# Sequence changes in a designed minibinder against a DUF1832 domain-containing protein

Target, DUF1832 domain-containing protein from Bacillaceae: MAGMKLSKNGFEILQRVMAELEMERPDVLRLAFAKGLTESELIQEREKEEMANIDIPVSVIAKGDDIVLIKHLLIDKVQTQINDEALDKLIISCIEQGLEIMNEELNQLTGADSYFFYLLEKHGIA

Starting minibinder, the first template: MARIFTLKERKKLMSDELTPKEKYEAFQLNIMLESPANTHKKNGISEESYKIISKILNEKIDEIL

Predicted structure:
């Protein structure tokens, strides 16, 4: 397997976010990962679902030495050691959950609102 | 572009000095500094606003780390 597989639903959300925020695919995927990690209480195990015809290299999320940091953050989240097989599954699950969060956030925005100003407000950084 | 964490900052992110919530927050804020460098963003966020947002994000990351 050359990369991680995204669900069809996740891919549709990804394309929506790219279009509405005018962001490149890698940037959306990284933000989705971070939001899933930060804002989801638990990383949900993904049930069998229809997959999109897209492979996401782990290097899109974890460039160079970042994989060490990302694995550490995930271990803190799940409170157990993670082998390489589980690591890929956890990363894509965070992305999927993050995309769902972003999708809901975009449903609540007006056309005049900036997503980044919304995020600052959400994080209490006025 | 995401901020490149220093060696000291990376060590702190991987330590028990921060709560997991603080670690995830710093990580997400750093990712929020990434901005598509193209003309598609100018209608959503002005360059002036992006500079202000970037300053605020970096200050918050510094506060955590």
């Amino acid at each position: 397997m050359a990369g991680m597989k995204l669900s069809k639903n996740g891919f549709e959300i990804l394309q929506r976010v790219m279009a509405e925020l005018e962001m490149e695919r890698p940037d959306v995927l990284r933000l989705a990962f971070a939001k899933g990690l930060t804002e989801s209480e638990l990383i949900q195990e993904r049930e069998k679902e229809e997959m999109a015809n897209i492979d996401i290299p782990v290097s899109v999320i974890a460039k160079g030495d970042d994989i060490v940091l990302i694995k550490h953050l995930l271990i803190d989240k799940v409170q157990t050691q993670i082998n390489d097989e589980a690591l890929d599954k956890l990363i894509i699950s965070c992305i999927e959950q993050g995309l769902e969060i972003m999708n809901e956030e975009l449903n609540q925005l007006t056309g005049a609102d900036s997503y980044f100003f919304y995020l600052l407000e959400k994080h209490g950084i006025a | 572009m995401a901020r490149i964490f220093t060696l000291k900052e990376r060590k702190k992110l991987m330590s028990d000095e921060l709560t997991p919530k603080e670690k995830y927050e710093a990580f997400q804020l750093n990712i929020m500094l990434e901005s598509p460098a193209n003309t598609h963003k100018k209608n959503g966020i002005s360059e002036e606003s992006y500079k202000i947002i970037s300053k605020i994000l970096n200050e918050k990351i510094d506060e955590i780390l």

Every structure and every statement about binding below was derived from computed models, and nothing was measured.

## Helix 2 across the target's helices

The variant Y24F + S35A + K42R, with all three mutations in binder helix 2, was predicted to be beneficial and became the template. Tyr24 had packed against target Leu37, Thr38, Leu73 and Lys77, and its side chain had hydrogen-bonded to the backbone of Leu73 and Lys77. Phe24 gave up those two bonds but kept the packing and added Asp76. Ala35 packed against target Phe116, where Ser35 had only approached Asp27. Lys42 had made no consistent contact, whereas Arg42 formed a salt bridge with target Glu24. That new charge pair may have helped outweigh the lost bonds, although the three mutations were not separated.

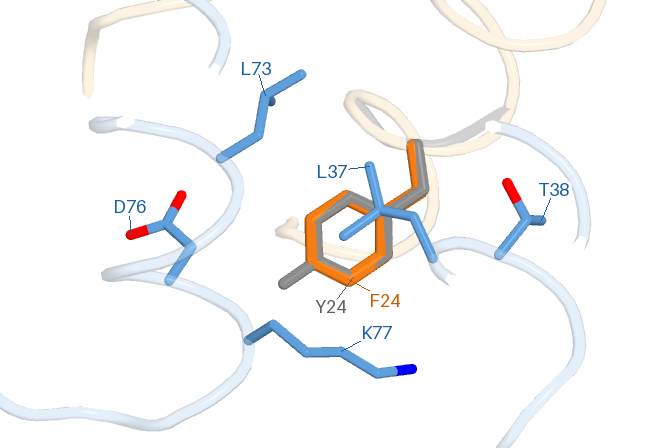
Y24F with target residues Leu37, Thr38, Leu73, Asp76 and Lys77; the old side chain is gray, the new one orange and the target blue. The close-ups each come from a single predicted structure, whose polar contacts are dashed; a bond that most other predictions lack is treated as absent in the text.

F27Y + M32Q changed two more helix 2 residues. This variant also scored above its template and replaced it. Phe27 sat among target Phe33, Ala34, Leu69, Ile70 and Leu73, and Tyr27 kept all five contacts. Met32 had packed against target Leu119 and His123; Gln32 kept only Leu119. Nearby, the binder's Gln28 gained packing against Thr38. These small shifts do not clearly explain the gain, but they suggest that position 27 accepted a hydroxyl group as long as the aromatic ring remained.

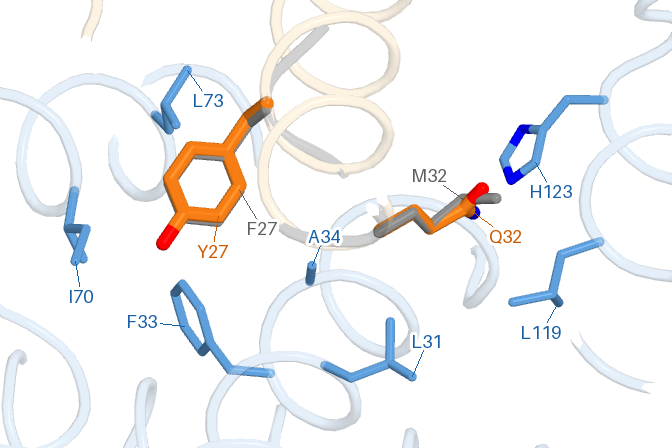
F27Y and M32Q with target residues Leu31, Phe33, Ala34, Ile70, Leu73, Leu119 and His123.

## The loop before helix 3

K21E + I45M + I56K was predicted to be neutral, so the template stayed. Residue 21, in helix 2, made no consistent contact as either Lys or Glu. In the loop, Ile45 had touched only target Asp113, while Met45 reached Ala112, Asp113 and Phe116. On helix 3, Lys56 packed against Leu120 and Ile125 just as Ile56 had. Elsewhere, Gln28 lost its packing against Thr38 and His123, which may have offset the wider reach of the longer Met45 side chain.

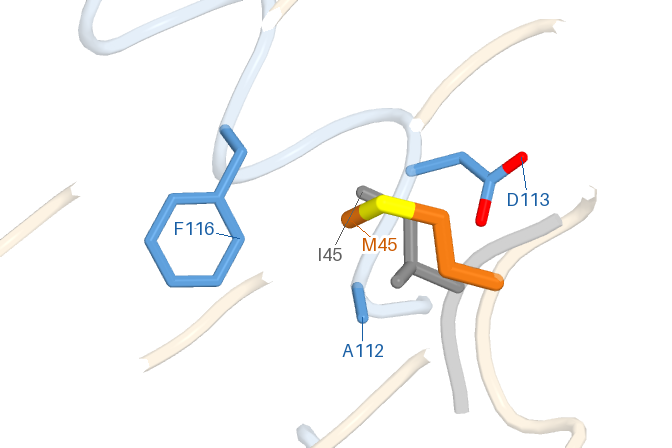
I45M with target residues Ala112, Asp113 and Phe116.

G44K + I45M paired the same Met with a neighboring loop mutation. The variant scored below the template and was not carried forward. Gly44 had merely lain near the target, whereas Lys44 formed a salt bridge with target Glu22. Met45 packed against Asp113 and Phe116. However, the binder's Ser46 lost its hydrogen bonds to Asp113, one from its backbone and one from its side chain. Losing those bonds may have cost more than the new contacts returned.

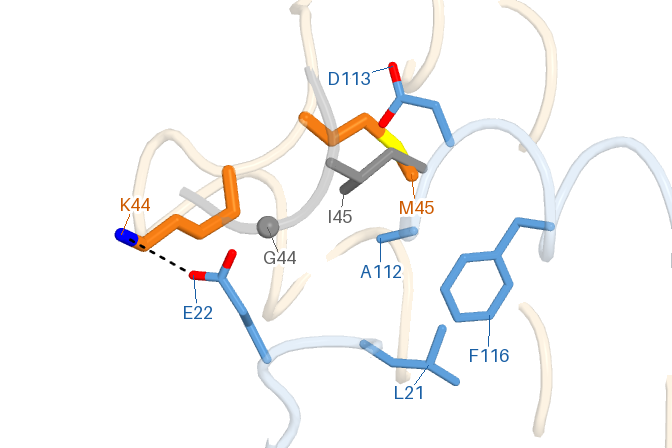
G44K and I45M with target residues Leu21, Glu22, Ala112, Asp113 and Phe116.

## Helix 1 on the Val68–His72 surface

L13H + M14Q + S46Y was predicted to be strongly deleterious, and the template was kept. In the template, Leu13 packed against target Leu69, and Met14 covered Val68, Leu69 and His72 while its backbone hydrogen-bonded to His72. Ser46, in the loop, bonded to Asp113. The variant could not be placed on the target with any confidence, so it offered no new contacts to interpret. One plausible reason is that polar His and Gln were poor substitutes for two nonpolar side chains on a largely nonpolar surface, but the bulkier Tyr46 may also have contributed.

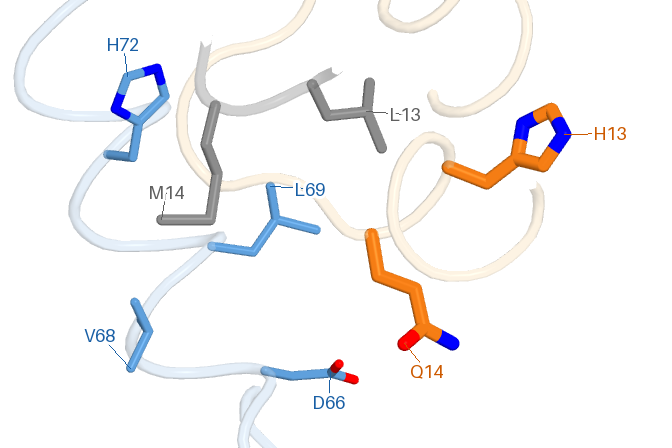
L13H and M14Q, laid onto the earlier design's pose, with target residues Asp66, Val68, Leu69 and His72.

## Helix 2 and the acidic edge of the target

Q28E + T39L altered the middle and the far end of helix 2. Its modelled interaction was weaker than the template's, and neither mutation was kept. Gln28 had hydrogen-bonded to target Thr38, Glu39 and His123. Glu28 retained the surrounding packing and gained a salt bridge with Lys35, but it lost those bonds and placed its negative charge near that of Glu39. Leu39 packed against target Glu22, Met23 and Phe116, where Thr39 had made only marginal contact. The repulsion at Glu39 is a likely contributor to the loss.

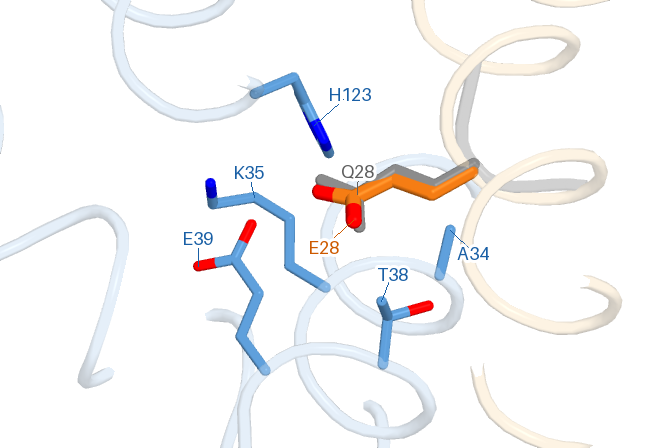
Q28E with target residues Ala34, Lys35, Thr38, Glu39 and His123.

T39L + G44K + I45M brought that Leu together with the earlier loop pair. The modelled interaction became stronger, and the variant became the template. Leu39 packed against target Glu22 and Met23, Lys44 again formed its salt bridge with Glu22, and Met45 reached Ala112, Asp113 and Phe116. The hydrogen bonds from Ser46 to Asp113 were not disrupted this time, though Glu34 lost a salt bridge with target Lys63. Because G44K + I45M had scored below this same template, adding T39L made the difference in this setting, perhaps by supplying nonpolar contact beside the loop.

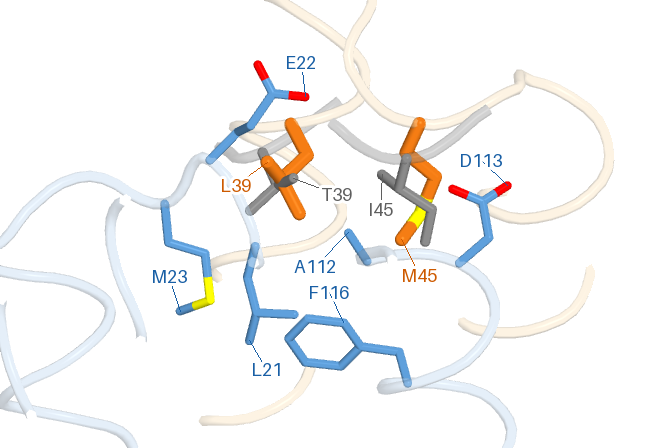
T39L and I45M with target residues Leu21, Glu22, Met23, Ala112, Asp113 and Phe116.

Q32M + E34P + L39V introduced three mutations along helix 2. The prediction was strongly deleterious, and the template did not change. Met32 regained contact with target His123 alongside Leu119. Glu34, which had formed a salt bridge with target Arg30 despite lying near the like-charged Asp27, gave way to a Pro with no consistent contact. Val39 lost the packing of Leu39 against Glu22 and Met23. Proline tends to disrupt helices and cannot replace the charge of Glu34, so E34P is a reasonable suspect, but the mutations were never tested apart.

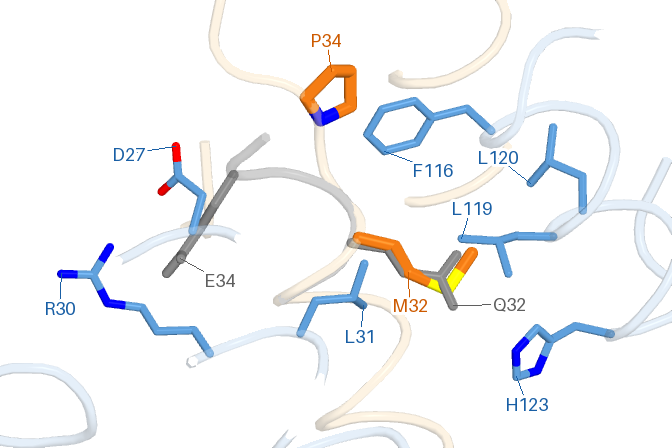
Q32M and E34P with target residues Asp27, Arg30, Leu31, Phe116, Leu119, Leu120 and His123.

F24T + K60I changed the start of helix 2 and the end of helix 3. Its score was about level with the template, which therefore stayed in place. Thr24 still packed against target Leu37 and Thr38 and kept the backbone hydrogen bond to Thr38, but it no longer reached Leu73, Asp76 or Lys77. Ile60 had a looser hold on target Ile125 than Lys60 had. A new hydrogen bond from Gln28 to Glu39 may have compensated for part of this.

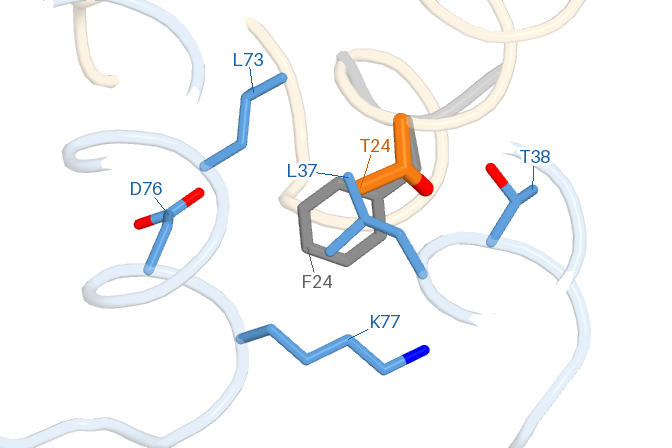
F24T with target residues Leu37, Thr38, Leu73, Asp76 and Lys77.

## Helix 3 and the target's C-terminal end

N38S + I56K was predicted to be beneficial and was carried forward as the template. Asn38, in helix 2, had hydrogen-bonded to target Asp27; Ser38 merely sat near Glu24 and Asp27. Ile56 had packed against target Leu120, Ile125 and Ala126. Lys56 kept all three contacts and added a side-chain hydrogen bond to the backbone of Ala126. Gln28 also bonded to Glu39. Lysine may suit this site because its long chain can lie against nonpolar residues while its charged end finds a polar partner, though N38S was not tested separately.

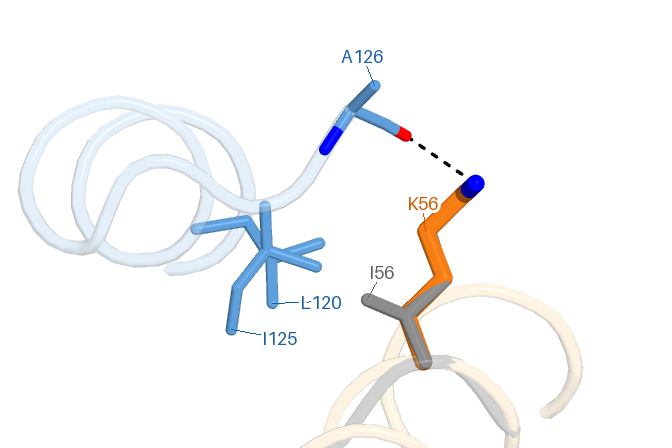
I56K with target residues Leu120, Ile125 and Ala126.

## Helix 2 near His123

E25D + Q32K was predicted to be deleterious, leaving the template as it was. Glu25 had lain close to target Thr38 and His123, and the shorter Asp25 stayed close only to His123. Gln32 had packed against Leu119 and hydrogen-bonded to His123. Lys32 packed against Leu31 and Leu119 but lost that bond. The backbone bond from Phe24 to Thr38 disappeared as well. Losing the polar link to His123 may have contributed to the lower score.

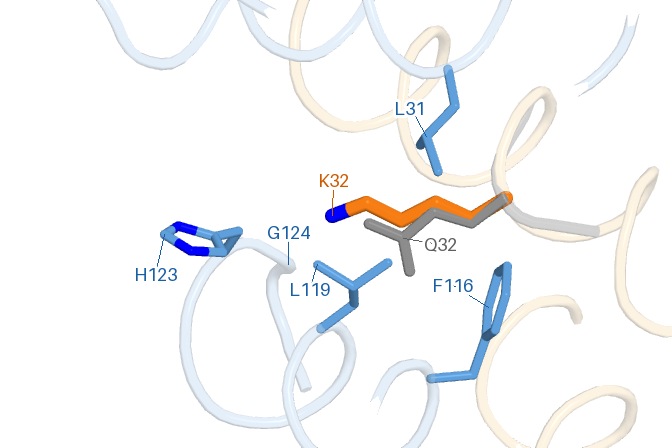
Q32K with target residues Leu31, Phe116, Leu119, His123 and Gly124.

L29N + Q32L + L39V fell far below the template and was set aside. Leu29 had packed against target His123 and Ile125, while Asn29 only skimmed Ile125. Leu32 gave up both Leu119 and the hydrogen bond to His123, and touched Leu31 instead. Val39 moved from Glu22 to Phe116. Tyr27 also lost contact with Leu69 and Ile70. A smaller, polar Asn was probably a poor match for nonpolar Ile125, but all three mutated positions lost template contacts.

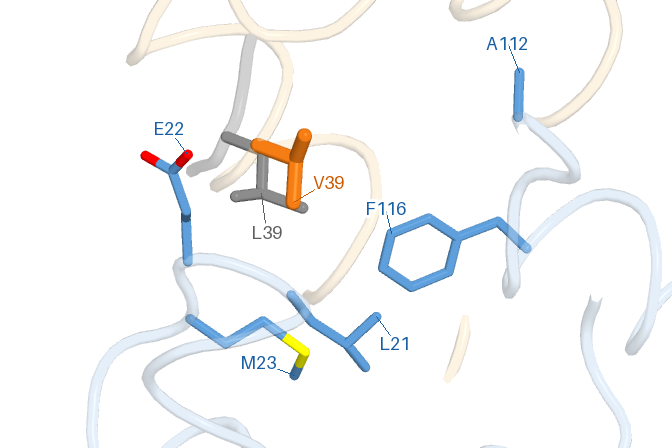
L39V with target residues Leu21, Glu22, Met23, Ala112 and Phe116.

## Helix 2 and the loop together

F24Y + P36Y + M45K scored below the template, which was retained. Tyr24 recovered its side-chain hydrogen bonds to the backbone of target Leu73 and Lys77. Tyr36 kept the contact that Pro36 had made with Phe116 and added a hydrogen bond to Asp113. Lys45, by contrast, made no consistent contact, so the packing of Met45 against Ala112, Asp113 and Phe116 was lost. That loss of nonpolar contact is the likeliest explanation, since the other two positions gained bonds.

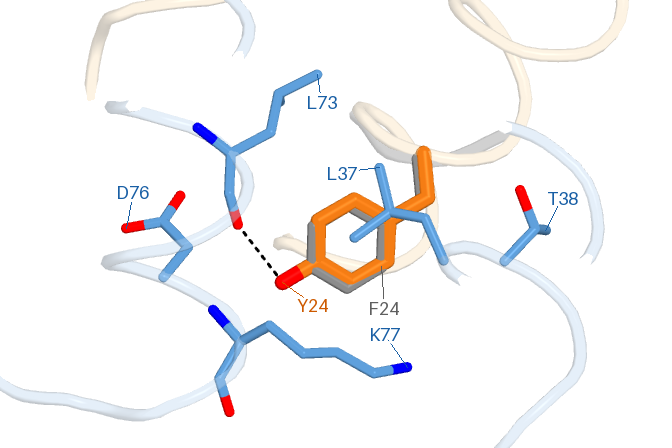
F24Y with target residues Leu37, Thr38, Leu73, Asp76 and Lys77.

## All three helices

M14N + L29Y + L57K placed one mutation in each helix. The modelled interaction became much weaker, and the template stood. Met14 had packed against target Val68, Leu69 and His72; Asn14 hovered near them without settling. Tyr29 still met His123 and Ile125, and Lys57 still met Leu120. Gln28 lost its hydrogen bonds to Thr38 and Glu39. The short, polar Asn14 probably left the nonpolar surface poorly covered.

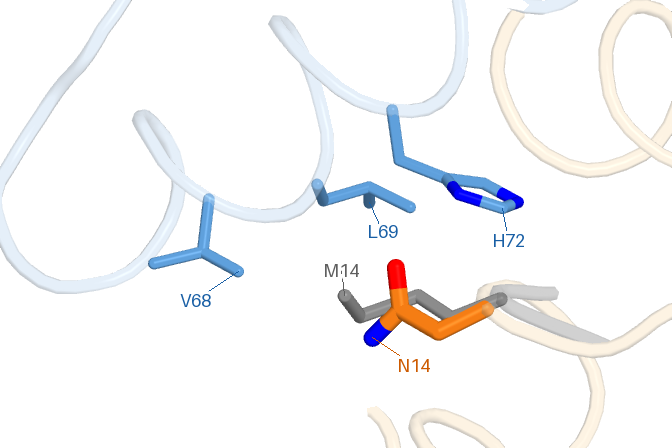
M14N with target residues Val68, Leu69 and His72.

R42Y + K56I was predicted to be deleterious, and the template remained. Arg42 had formed a salt bridge with target Glu24, and its side chain had hydrogen-bonded to the backbone of Glu22; Tyr42 made no consistent contact. Ile56 still packed against Leu120 and Ile125 but lost Ala126, including the hydrogen bond to its backbone. Both positions thus gave up polar contacts, a plausible reason for the weaker prediction.

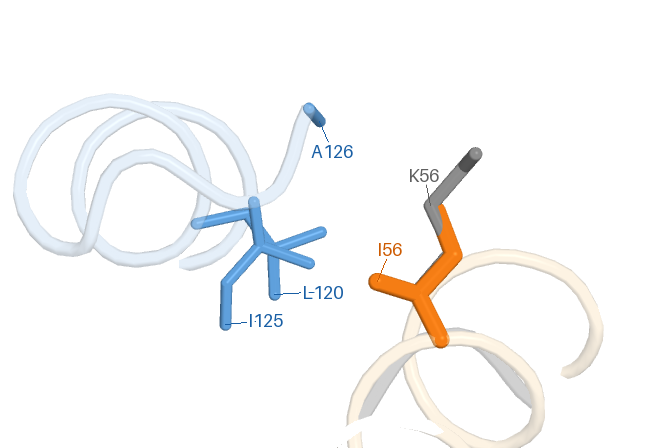
K56I with target residues Leu120, Ile125 and Ala126.

F24Y + Y27S + L29I was predicted to be strongly deleterious and was not adopted. Tyr24 kept Leu73 and Lys77 but lost Leu37, Thr38 and its backbone bond to Thr38. Ser27 only grazed Leu69 and Leu73, where Tyr27 had packed against five target residues. Ile29 kept Ile125 and lost His123. Serine was probably too small to fill the space left by the aromatic ring.

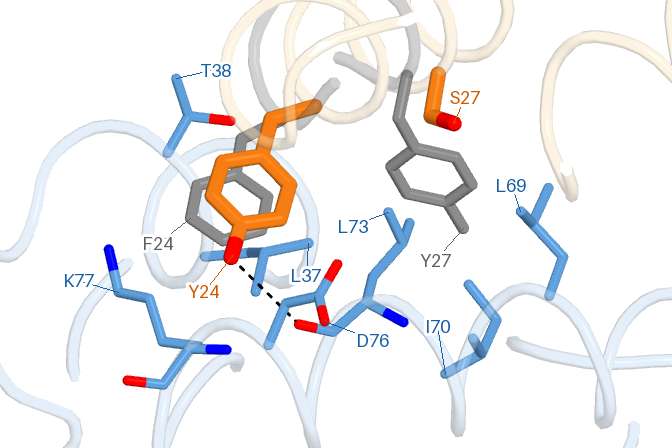
F24Y and Y27S with target residues Leu37, Thr38, Leu69, Ile70, Leu73, Asp76 and Lys77.

## The best design

The best design overall was the variant that introduced N38S + I56K. Relative to the start it carried Y24F, F27Y, M32Q, S35A, N38S, T39L, K42R, G44K, I45M and I56K, and its predicted interaction was far stronger.

Best design: MARIFTLKERKKLMSDELTPKEKFEAYQLNIQLEAPASLHKRNKMSEESYKIISKKLNEKIDEIL

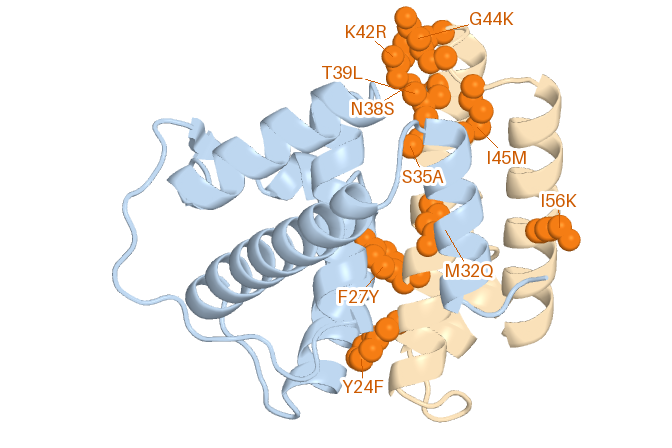
The whole final complex, with the target in pale blue, the binder in pale orange and the side chains that differ from the start as orange spheres.

## What this target wants from a binder

The predictions favored a nonpolar core flanked by well-placed charges. At position 27, a large aromatic side chain suited the pocket formed by Phe33, Ala34, Leu69, Ile70 and Leu73, and both Phe and Tyr filled it. Leu13 and Met14 covered the Val68–His72 surface, and polar replacements there appeared only in variants that scored far lower. Leu29 is best kept against His123 and Ile125, although its replacements were always tested in company.

Position 24 was more tolerant: Phe was carried forward, and Thr appeared in a neutral variant. Gln28 and Gln32 offered hydrogen bonds around His123, and a negative charge at 28 is best avoided because Glu39 is close by.

At the acidic edge, the predictions favored Arg42 facing Glu24 and Lys44 facing Glu22. Lys44 and Met45 paid off only once Leu39 was present, so these three are best treated as a unit. Met45 needs to stay nonpolar, and Val39 appeared only in strongly disfavored variants. On helix 3, Lys56 combined nonpolar packing with a bond to the end of the target chain.

The main things to avoid are small or polar residues in the nonpolar core, proline at position 34 within helix 2, and loss of the positive charge at 42. Most of these lessons come from mutations made together, so they are guides to what the models favor, not proven rules.